# An antibody Fv against a Phytophthora RxLR effector

The site on this target, a secreted RxLR effector peptide protein from Phytophthora, posed a problem of mixed chemistry. Its largely helical surface set aromatic and aliphatic side chains beside charged ones, so a binder had to cover greasy patches without burying charges unpaired. All structures and binding outcomes here were predicted by computation, and none was measured.

Target sequence: MKTAANHDAAAEERGAFSYQFNFNLLDDILHSLPDQFKRMKDEPEFLRFIFASWKSGFGTSKEAVAFMKSQGLNEKAIKQFKAAYKAYLAHKRL

Starting Fv: VH: EVQLVESGGGLIQPGGSLRLSCAASGLTSGIPFMSWVRQAPGKGLEWVSVIRGSGRTDYADSVKGRFTISRDNSKNTLYLQMNSLRAEDTAVYYCARVPAYGISWGQGTLVTVSS VL: DIQMTQSPSSLSASVGDRVTITCQASQDIDYSLNWYQQKPGKAPKLLIYDATYLLTGVPSRFSGSGSGTDFTFTISSLQPEDIATYYCQQSQRGLQTFGQGTRLEIK

Co-folded model of the target and the binder:
């Protein structure tokens, strides 16, 4: 069983942010993620670009959560993306 | 994909007023965080103003008290009201976003302030 | 207010040369710095975001490094199409302060 994860151990060793989401196949179907969030879940480079953009505009996770609600994400999906964004904000690079 | 189109530039005399618009297409909900950046002919990029998702605004010192940024979320449009224009305000004005959807820029609209 | 000091103001180099541009922030901005390329008559184009991350589709000869106050932009092997003006831009807390720009020309 393949895990659907936006995690890249080689990029992490070079100091680039990545994140392993905890969505299984059934969760993807049940979450009905909008296309942007499917890309964020699956593509580490896109995730970094969006989170860098959120960091510039929102600053904290509060406005990011409001945006995710406006896009129709459910509470379970919002919880995972919020955790990922907080990890991005705390991420130290070499 | 979000596209930004500026309009409202033109020739104006010193002391005059002008309102710039930036229409944002491709959005599914309101205008996110957006800004105005200008570039005088042959010069570098200069940030002018920002409006945040919360509605809070900030301005460069060179334009405080003369320029007002605002938005109309029902039209997905950003505005810059420019009053008491001076020759040094002559520039191409870009709208730019640091948005929930990724960073993008418009094509710019030229404002010329000349007697 | 945060000030961004970019150097050099202009630079002339040959095709194949390694080109380095630096940017210094007046205070610690962590990684909140972007690098843009602007060709005449065009809007600025983002190349590098958050100091070190290359935007998808940008050639790998472009890179960025640094954090805090000192940042470096590098073109590993200059190409003719890289003639442009390059800007750093701090993005912390939604304030967008640009460096003065570096005009890059080919010898």
């Amino acid at each position: 069983m393949k895990t659907a994860a936006n995690h890249d151990a080689a990029a992490e060793e070079r100091g680039a942010f990545s994140y392993q989401f905890n969505f299984n196949l059934l969760d993807d179907i049940l979450h009905s993620l909008p296309d942007q969030f499917k890309r964020m879940k699956d593509e580490p480079e896109f995730l970094r670009f969006i989170f860098a953009s959120w960091k510039s505009g929102f600053g904290t996770s509060k406005e990011a959560v409001a945006f995710m609600k406006s896009q129709g994400l459910n509470e379970k999906a919002i919880k995972q993306f919020k955790a990922a964004y907080k990890a991005y904000l705390a991420h130290k690079r070499l | 994909e979000v596209q930004l189109v500026e309009s409202g530039g033109g020739l104006i005399q010193p002391g005059g007023s002008l309102r710039l618009s930036c229409a944002a297409s491709g959005l599914t909900s309101g205008i996110p965080f957006m800004s105005w950046v200008r570039q005088a002919p042959g010069k570098g990029l200069e940030w002018v103003s920002v409006i945040r998702g919360s509605g809070r605004t900030d301005y460069a010192d060179s334009v405080k008290g003369r320029f007002t940024i605002s938005r109309d979320n029902s039209k997905n449009t950003l505005y810059l009201q420019m009053n008491s224009l001076r020759a040094e305000d002559t520039a191409v004005y870009y709208c730019a976003r640091v948005p929930a959807y990724g960073i993008s820029w418009g094509q710019g609209t030229l404002v010329t302030v000349s007697s | 207010d945060i000030q961004m000091t970019q150097s050099p103001s202009s630079l002339s180099a040959s095709v194949g040369d390694r080109v380095t541009i630096t940017c210094q922030a007046s205070q610690d901005i962590d990684y909140s710095l972007n690098w843009y390329q602007q060709k005449p008559g065009k809007a600025p184009k983002l190349l590098i975001y958050d100091a070190t991350y290359l935007l998808t589709g940008v050639p790998s000869r472009f890179s960025g490094s640094g954090s805090g106050t000192d940042f470096t932009f590098t073109i590993s092997s200059l190409q003719p199409e890289d003639i442009a003006t390059y800007y750093c831009q701090q993005s912390q807390r939604g304030l967008q302060t640009f460096g003065q720009g570096t005009r890059l020309e080919i010898k």

Numbering runs sequentially along each chain. Binder residues are marked VH or VL, and unmarked residues belong to the target. Each step was compared with its parent, the best design up to then.

## 1. VH G102R + VL Y31S + VL Y49W

These replacements were expected to lower affinity sharply and were dropped. In the parent, framework residue VL Y49 lay against R48, F49 and A52 and hydrogen-bonded to the target backbone, while VL Y31 held R93. The variant could not be placed reliably, so lost tyrosine contacts and crowding by VH R102 were only possible explanations.

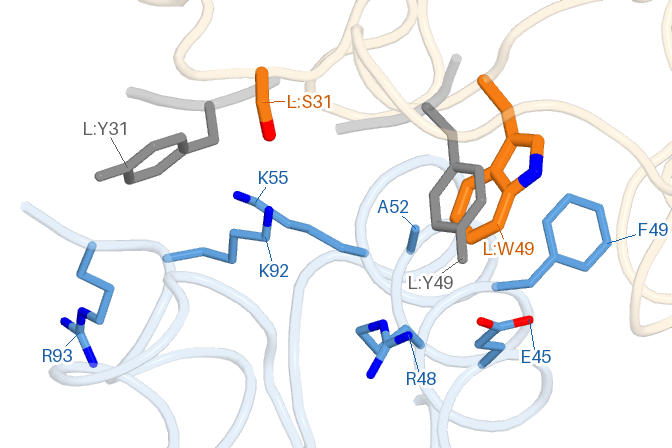
VL Y49W and VL Y31S near target E45, R48, F49 and R93, with old side chains gray, new ones orange and target residues blue. These views use one predicted model apiece and draw its polar contacts as dashes; the text goes by what most predictions agree on, which may be fewer bonds.

## 2. VH F33L + VH I103L + VL L55T

With these replacements, the Fv was predicted to bind much as before, and the parent was retained. VH L33 covered G57 as the phenylalanine had, and VH L103 still only grazed F49. VL T55 gave up packing on F49, a loss perhaps offset by a new salt bridge from VL D30 to K92.

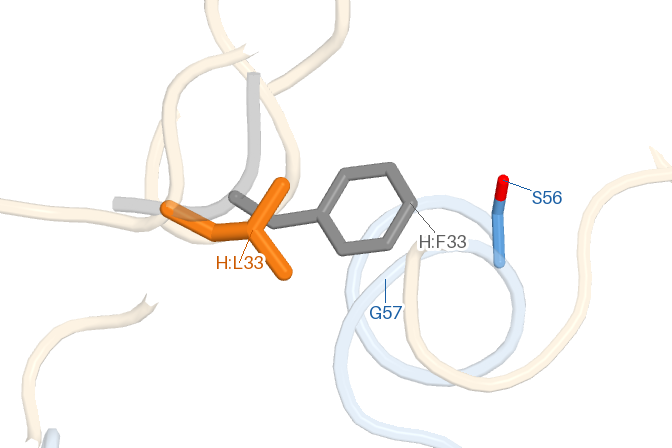
VH F33L beside target S56 and G57.

## 3. VH F33N + VH I103W + VL T52E

This set appeared to impair modelled binding and was discarded. VH N33 hydrogen-bonded to the G57 backbone, VH W103 covered F49, A52 and S53, and VL E52 turned a hydrogen bond with R93 into a salt bridge. Although VL Y53 lost its packing on Y88, these largely favorable-looking contacts did not explain the decline.

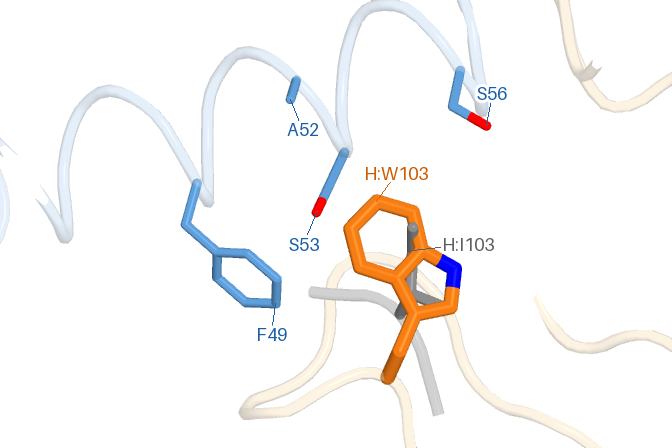
VH I103W beside target F49, A52, S53 and S56.

## 4. VH G53N + VL D50V + VL L55K

For predicted binding, this combination was highly detrimental, and the parent stood. VL D50 had formed salt bridges with K55 and R93 and a hydrogen bond with Y88, chemistry that a valine side chain cannot supply. Lysine also put a charge where VL L55 had met F49. Either could have mattered, but no dependable complex emerged.

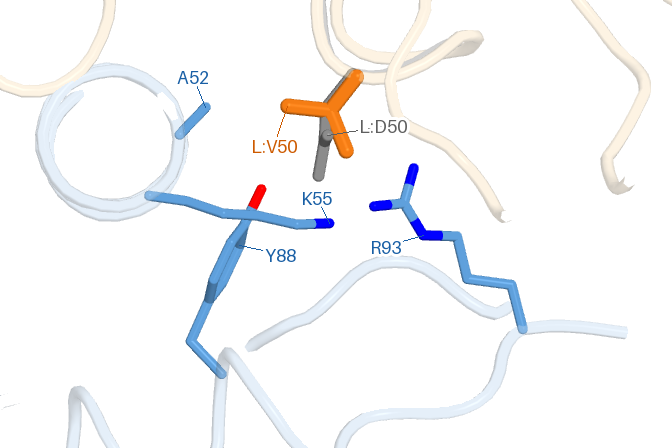
VL D50V, laid onto the parent's pose, near target A52, K55, Y88 and R93.

## 5. VH S54K + VL T52I + VL S91K

The prediction here was far worse binding, so nothing was kept. VL I52 and VL K91 traded hydrogen bonds to R93 and S56, respectively, for packing, and VH K54 reached A66. The unchanged VL D50 lost its salt bridges to K55 and R93, suggesting that the damage was partly indirect.

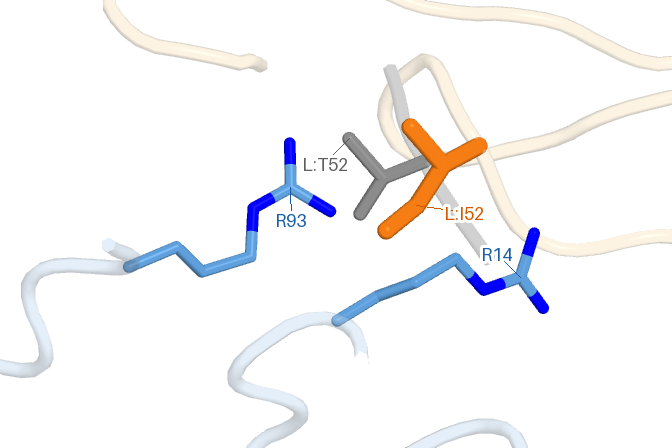
VL T52I beside target R14 and R93.

## 6. VH A100H + VH G102L + VL Y49I

For this Fv, the trio greatly hindered computed binding and was rejected. VH H100 lacked the alanine's backbone hydrogen bonds to Q36 and W54, and VH L102 found no lasting partner. VL I49 still met F49 and A52 but had no hydroxyl for the target backbone. The Fv shifted, and VL Y53 lost contacts with A16, F17 and Y88.

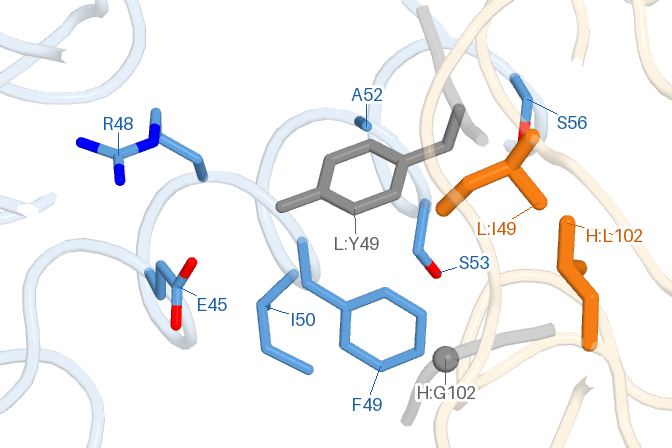
VL Y49I and VH G102L near target E45, R48, F49, I50, A52 and S53.

## 7. VH G53P + VL D30I + VL D50Q

These replacements were expected to reduce affinity severely and were not adopted. Removing the aspartates removed their salt bridges to K55 and, for VL D50, to R93, while neutral VL Q50 engaged only A52. In the altered pose, VH P53 rested on F58, A66 and F67, but that packing apparently could not repay the lost charge pairing.

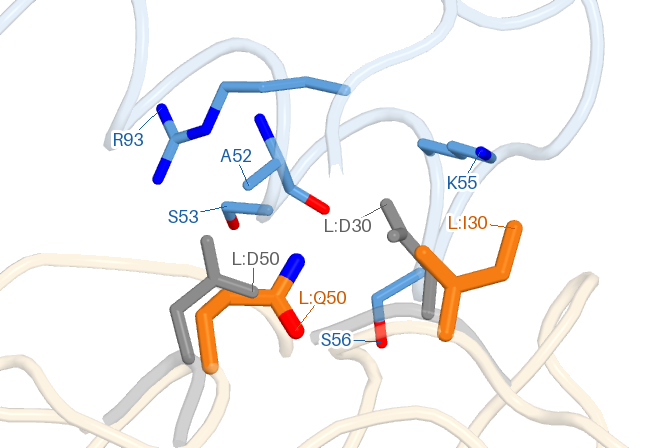
VL D50Q and VL D30I near target A52, K55 and R93, with the parent laid onto the new pose.

## 8. VH Y101F + VH I103V + VL Y31H

With this set, the Fv was predicted to bind about as avidly as the parent, which stayed. VH F101 lost the tyrosine's hydrogen bond to Q71 and moved from F67 to F49 and I50. VL H31 kept packing on R93 without the backbone hydrogen bond, and VH V103 remained peripheral. The hydroxyls seemed dispensable, though gains elsewhere, including a salt bridge from VH R56 to E63, may have compensated.

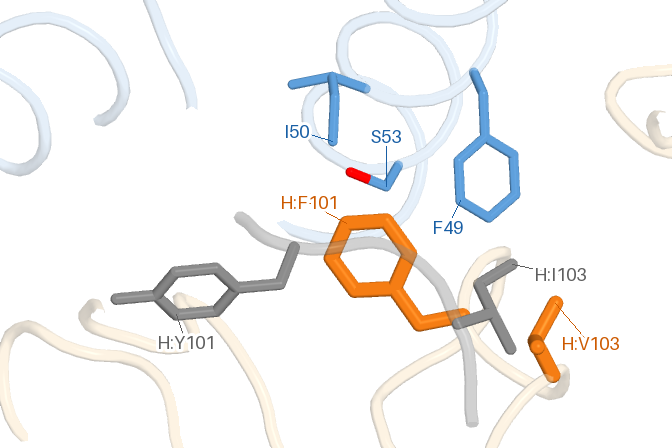
VH Y101F and VH I103V near target F49, I50 and S53, with the parent laid onto the new pose.

## 9. VH S29A + VL Y49R + VL Y53F

This combination appeared to impair modelled binding badly and was dropped. No trustworthy arrangement was found, so any explanation rested on the parent. There, VL Y53 lay among A16, R48, Y88 and R93 and hydrogen-bonded to R93 and the F17 backbone. Phenylalanine lacks its hydroxyl, and VL R49 would probably have brought a positive charge close to R48.

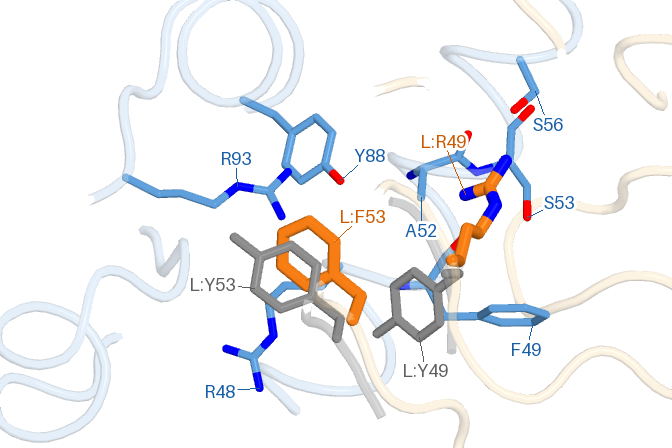
VL Y53F and VL Y49R, laid onto the parent's pose, near target R48, F49, Y88 and R93.

## 10. VH A100Y + VH Y101V + VL T52Q

As far as predicted binding went, these replacements were detrimental, and the parent remained. VH Y100 touched I50 but gave up the alanine's contacts with Q36, W54 and F67, while VH V101 no longer reached F67 or Q71. VL Q52 preserved a hydrogen bond to R93, making a loosened CDR-H3 loop the likelier cause.

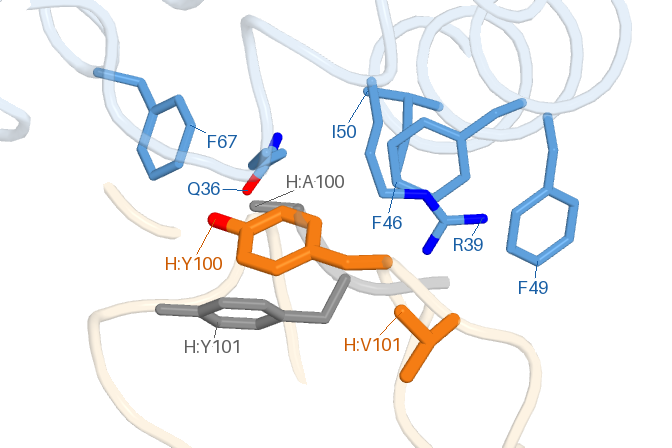
VH A100Y and VH Y101V near target Q36, F49, I50 and F67, with the parent laid onto the new pose.

## 11. VH P32I + VH P99A + VH A100L

The prediction here was better binding, and this variant became the parent. VH P32 had made no steady contact, whereas isoleucine settled against S53, W54, F58 and F67. VH L100 kept the backbone hydrogen bond to Q36, lost that to W54, and packed against Q36, F37, I50, F67 and Q71. VH A99 stayed marginal.

Elsewhere, VH R56 gained a salt bridge to E63 and VL D30 lost its bridge to K55. Burial of the aromatic patch by branched aliphatic side chains plausibly drove the gain, though no replacement was tested alone.

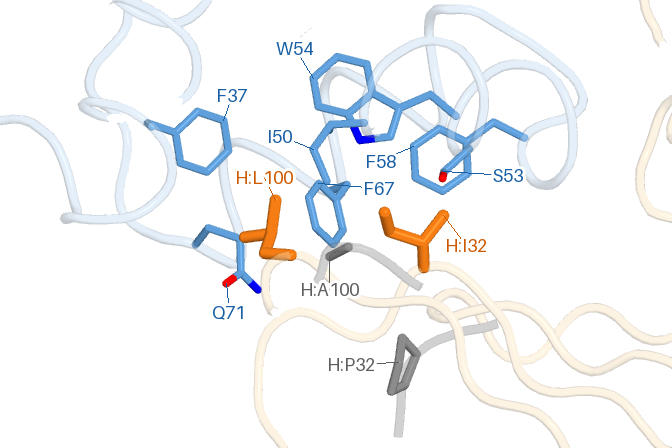
VH A100L and VH P32I near target F37, I50, W54, F58 and F67, with the preceding design laid onto the new pose.

## 12. VH I31V + VH G53S + VL S91T

For this Fv, the set helped computed binding, and all three replacements were carried forward. VL T91 kept the serine's hydrogen bond to S56 and added packing there, as its extra methyl group would allow. VH V31 skimmed F67 as before, and VH S53 came lightly against F58 and F67. A snugger fit was a plausible reason, but the credit could not be divided.

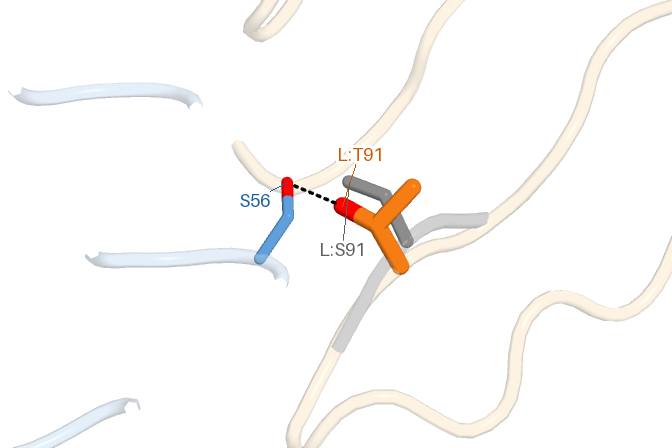
VL S91T beside target S56.

## 13. VH R52F + VH G102P + VL D50G

These replacements were expected to weaken affinity greatly and were discarded. VL G50 retained none of the aspartate's contacts with A52, K55, Y88 and R93. VH F52 still covered G57 but could not hydrogen-bond to its backbone, and VH P102 made no stable contact. The Fv moved, breaking hydrogen bonds from VH S54 to E63 and from VH R56 to the F58 backbone.

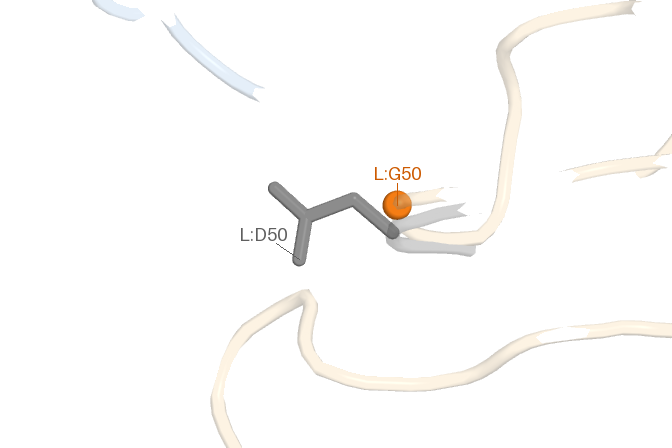
VL D50G, with the parent laid onto the new pose and no target residue near enough to draw.

## 14. VH G30L + VH R56K + VL Y53T

With this combination, the Fv was predicted to bind far less avidly, and the parent was kept. The model offered no reliable placement. Threonine was probably too short to replace the VL Y53 ring among A16, R48, Y88 and R93, and lysine may not have reproduced the hold of VH R56 on E63 and the F58 backbone.

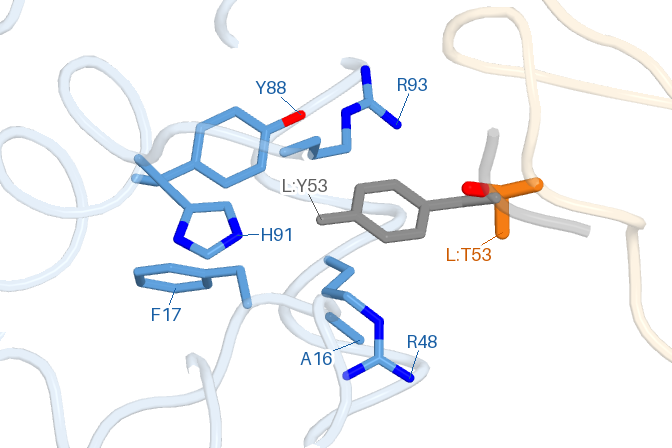
VL Y53T near target A16, F17, R48, Y88 and R93.

## 15. VH G30L + VH R52L + VL S32N

This set appeared to impair modelled binding and was not kept. VH L30 gained packing on F67 and Q71, and VL N32 hydrogen-bonded to K55. However, VH L52 lost the arginine's hydrogen bond to the G57 backbone, and those from VH S54 to E63, VH R56 to F58 and VH L100 to Q36 also disappeared. The polar losses seemingly outweighed the new contacts.

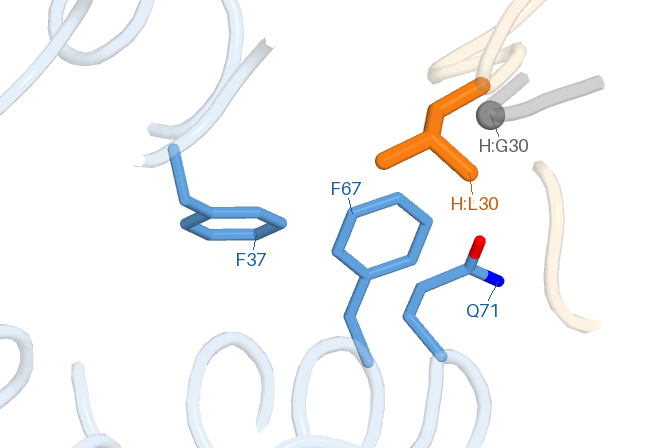
VH G30L beside target F37, F67 and Q71.

## What the target wanted from a binder

The best design came from step 12 and carried VH I31V + VH P32I + VH G53S + VH P99A + VH A100L + VL S91T. It was predicted to bind far better than the start, with a confidently modelled interface.

Final Fv: VH: EVQLVESGGGLIQPGGSLRLSCAASGLTSGVIFMSWVRQAPGKGLEWVSVIRSSGRTDYADSVKGRFTISRDNSKNTLYLQMNSLRAEDTAVYYCARVALYGISWGQGTLVTVSS VL: DIQMTQSPSSLSASVGDRVTITCQASQDIDYSLNWYQQKPGKAPKLLIYDATYLLTGVPSRFSGSGSGTDFTFTISSLQPEDIATYYCQQTQRGLQTFGQGTRLEIK

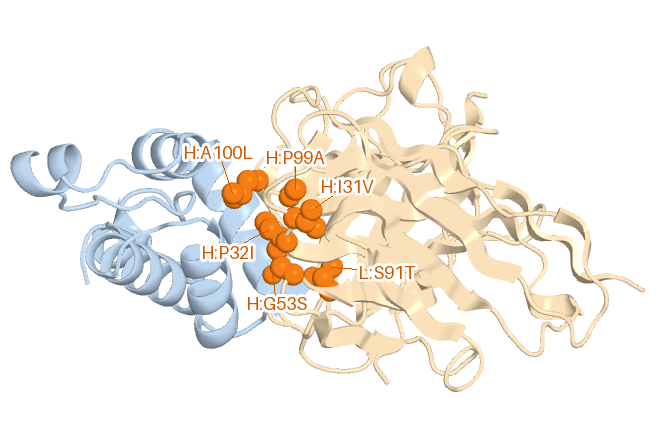
The whole final complex, with the target pale blue, the binder pale orange and side chains that differ from the start as orange spheres.

On VL, the predictions favored an aspartate at position 50, facing K55 and R93, and tyrosines at 49 and 53 that combined ring packing with hydrogen bonds to the target backbone. Every variant that altered one of these fared far worse, although always with other replacements present. At VL 91, a small hydroxyl-bearing side chain suited S56.

On VH, they favored branched aliphatic residues at 32 and 100, against the patch formed by F37, I50, W54, F58 and F67. Beside it, VH R52, VH S54 and VH R56 supplied polar partners for E63 and the backbone of G57 and F58. VH 33, 101 and 103 and VL 31 and 55 tolerated modest changes in the combinations tried.

The predictions argued against neutralizing VL D50, replacing VL Y49 or VL Y53, and putting an aromatic ring at VH 100. Larger residues at VH G102 were also suspect, though each arrived with a change at VL 49 or 50. Overall, they favored added hydrophobic packing when the surrounding hydrogen bonds and salt bridges largely survived.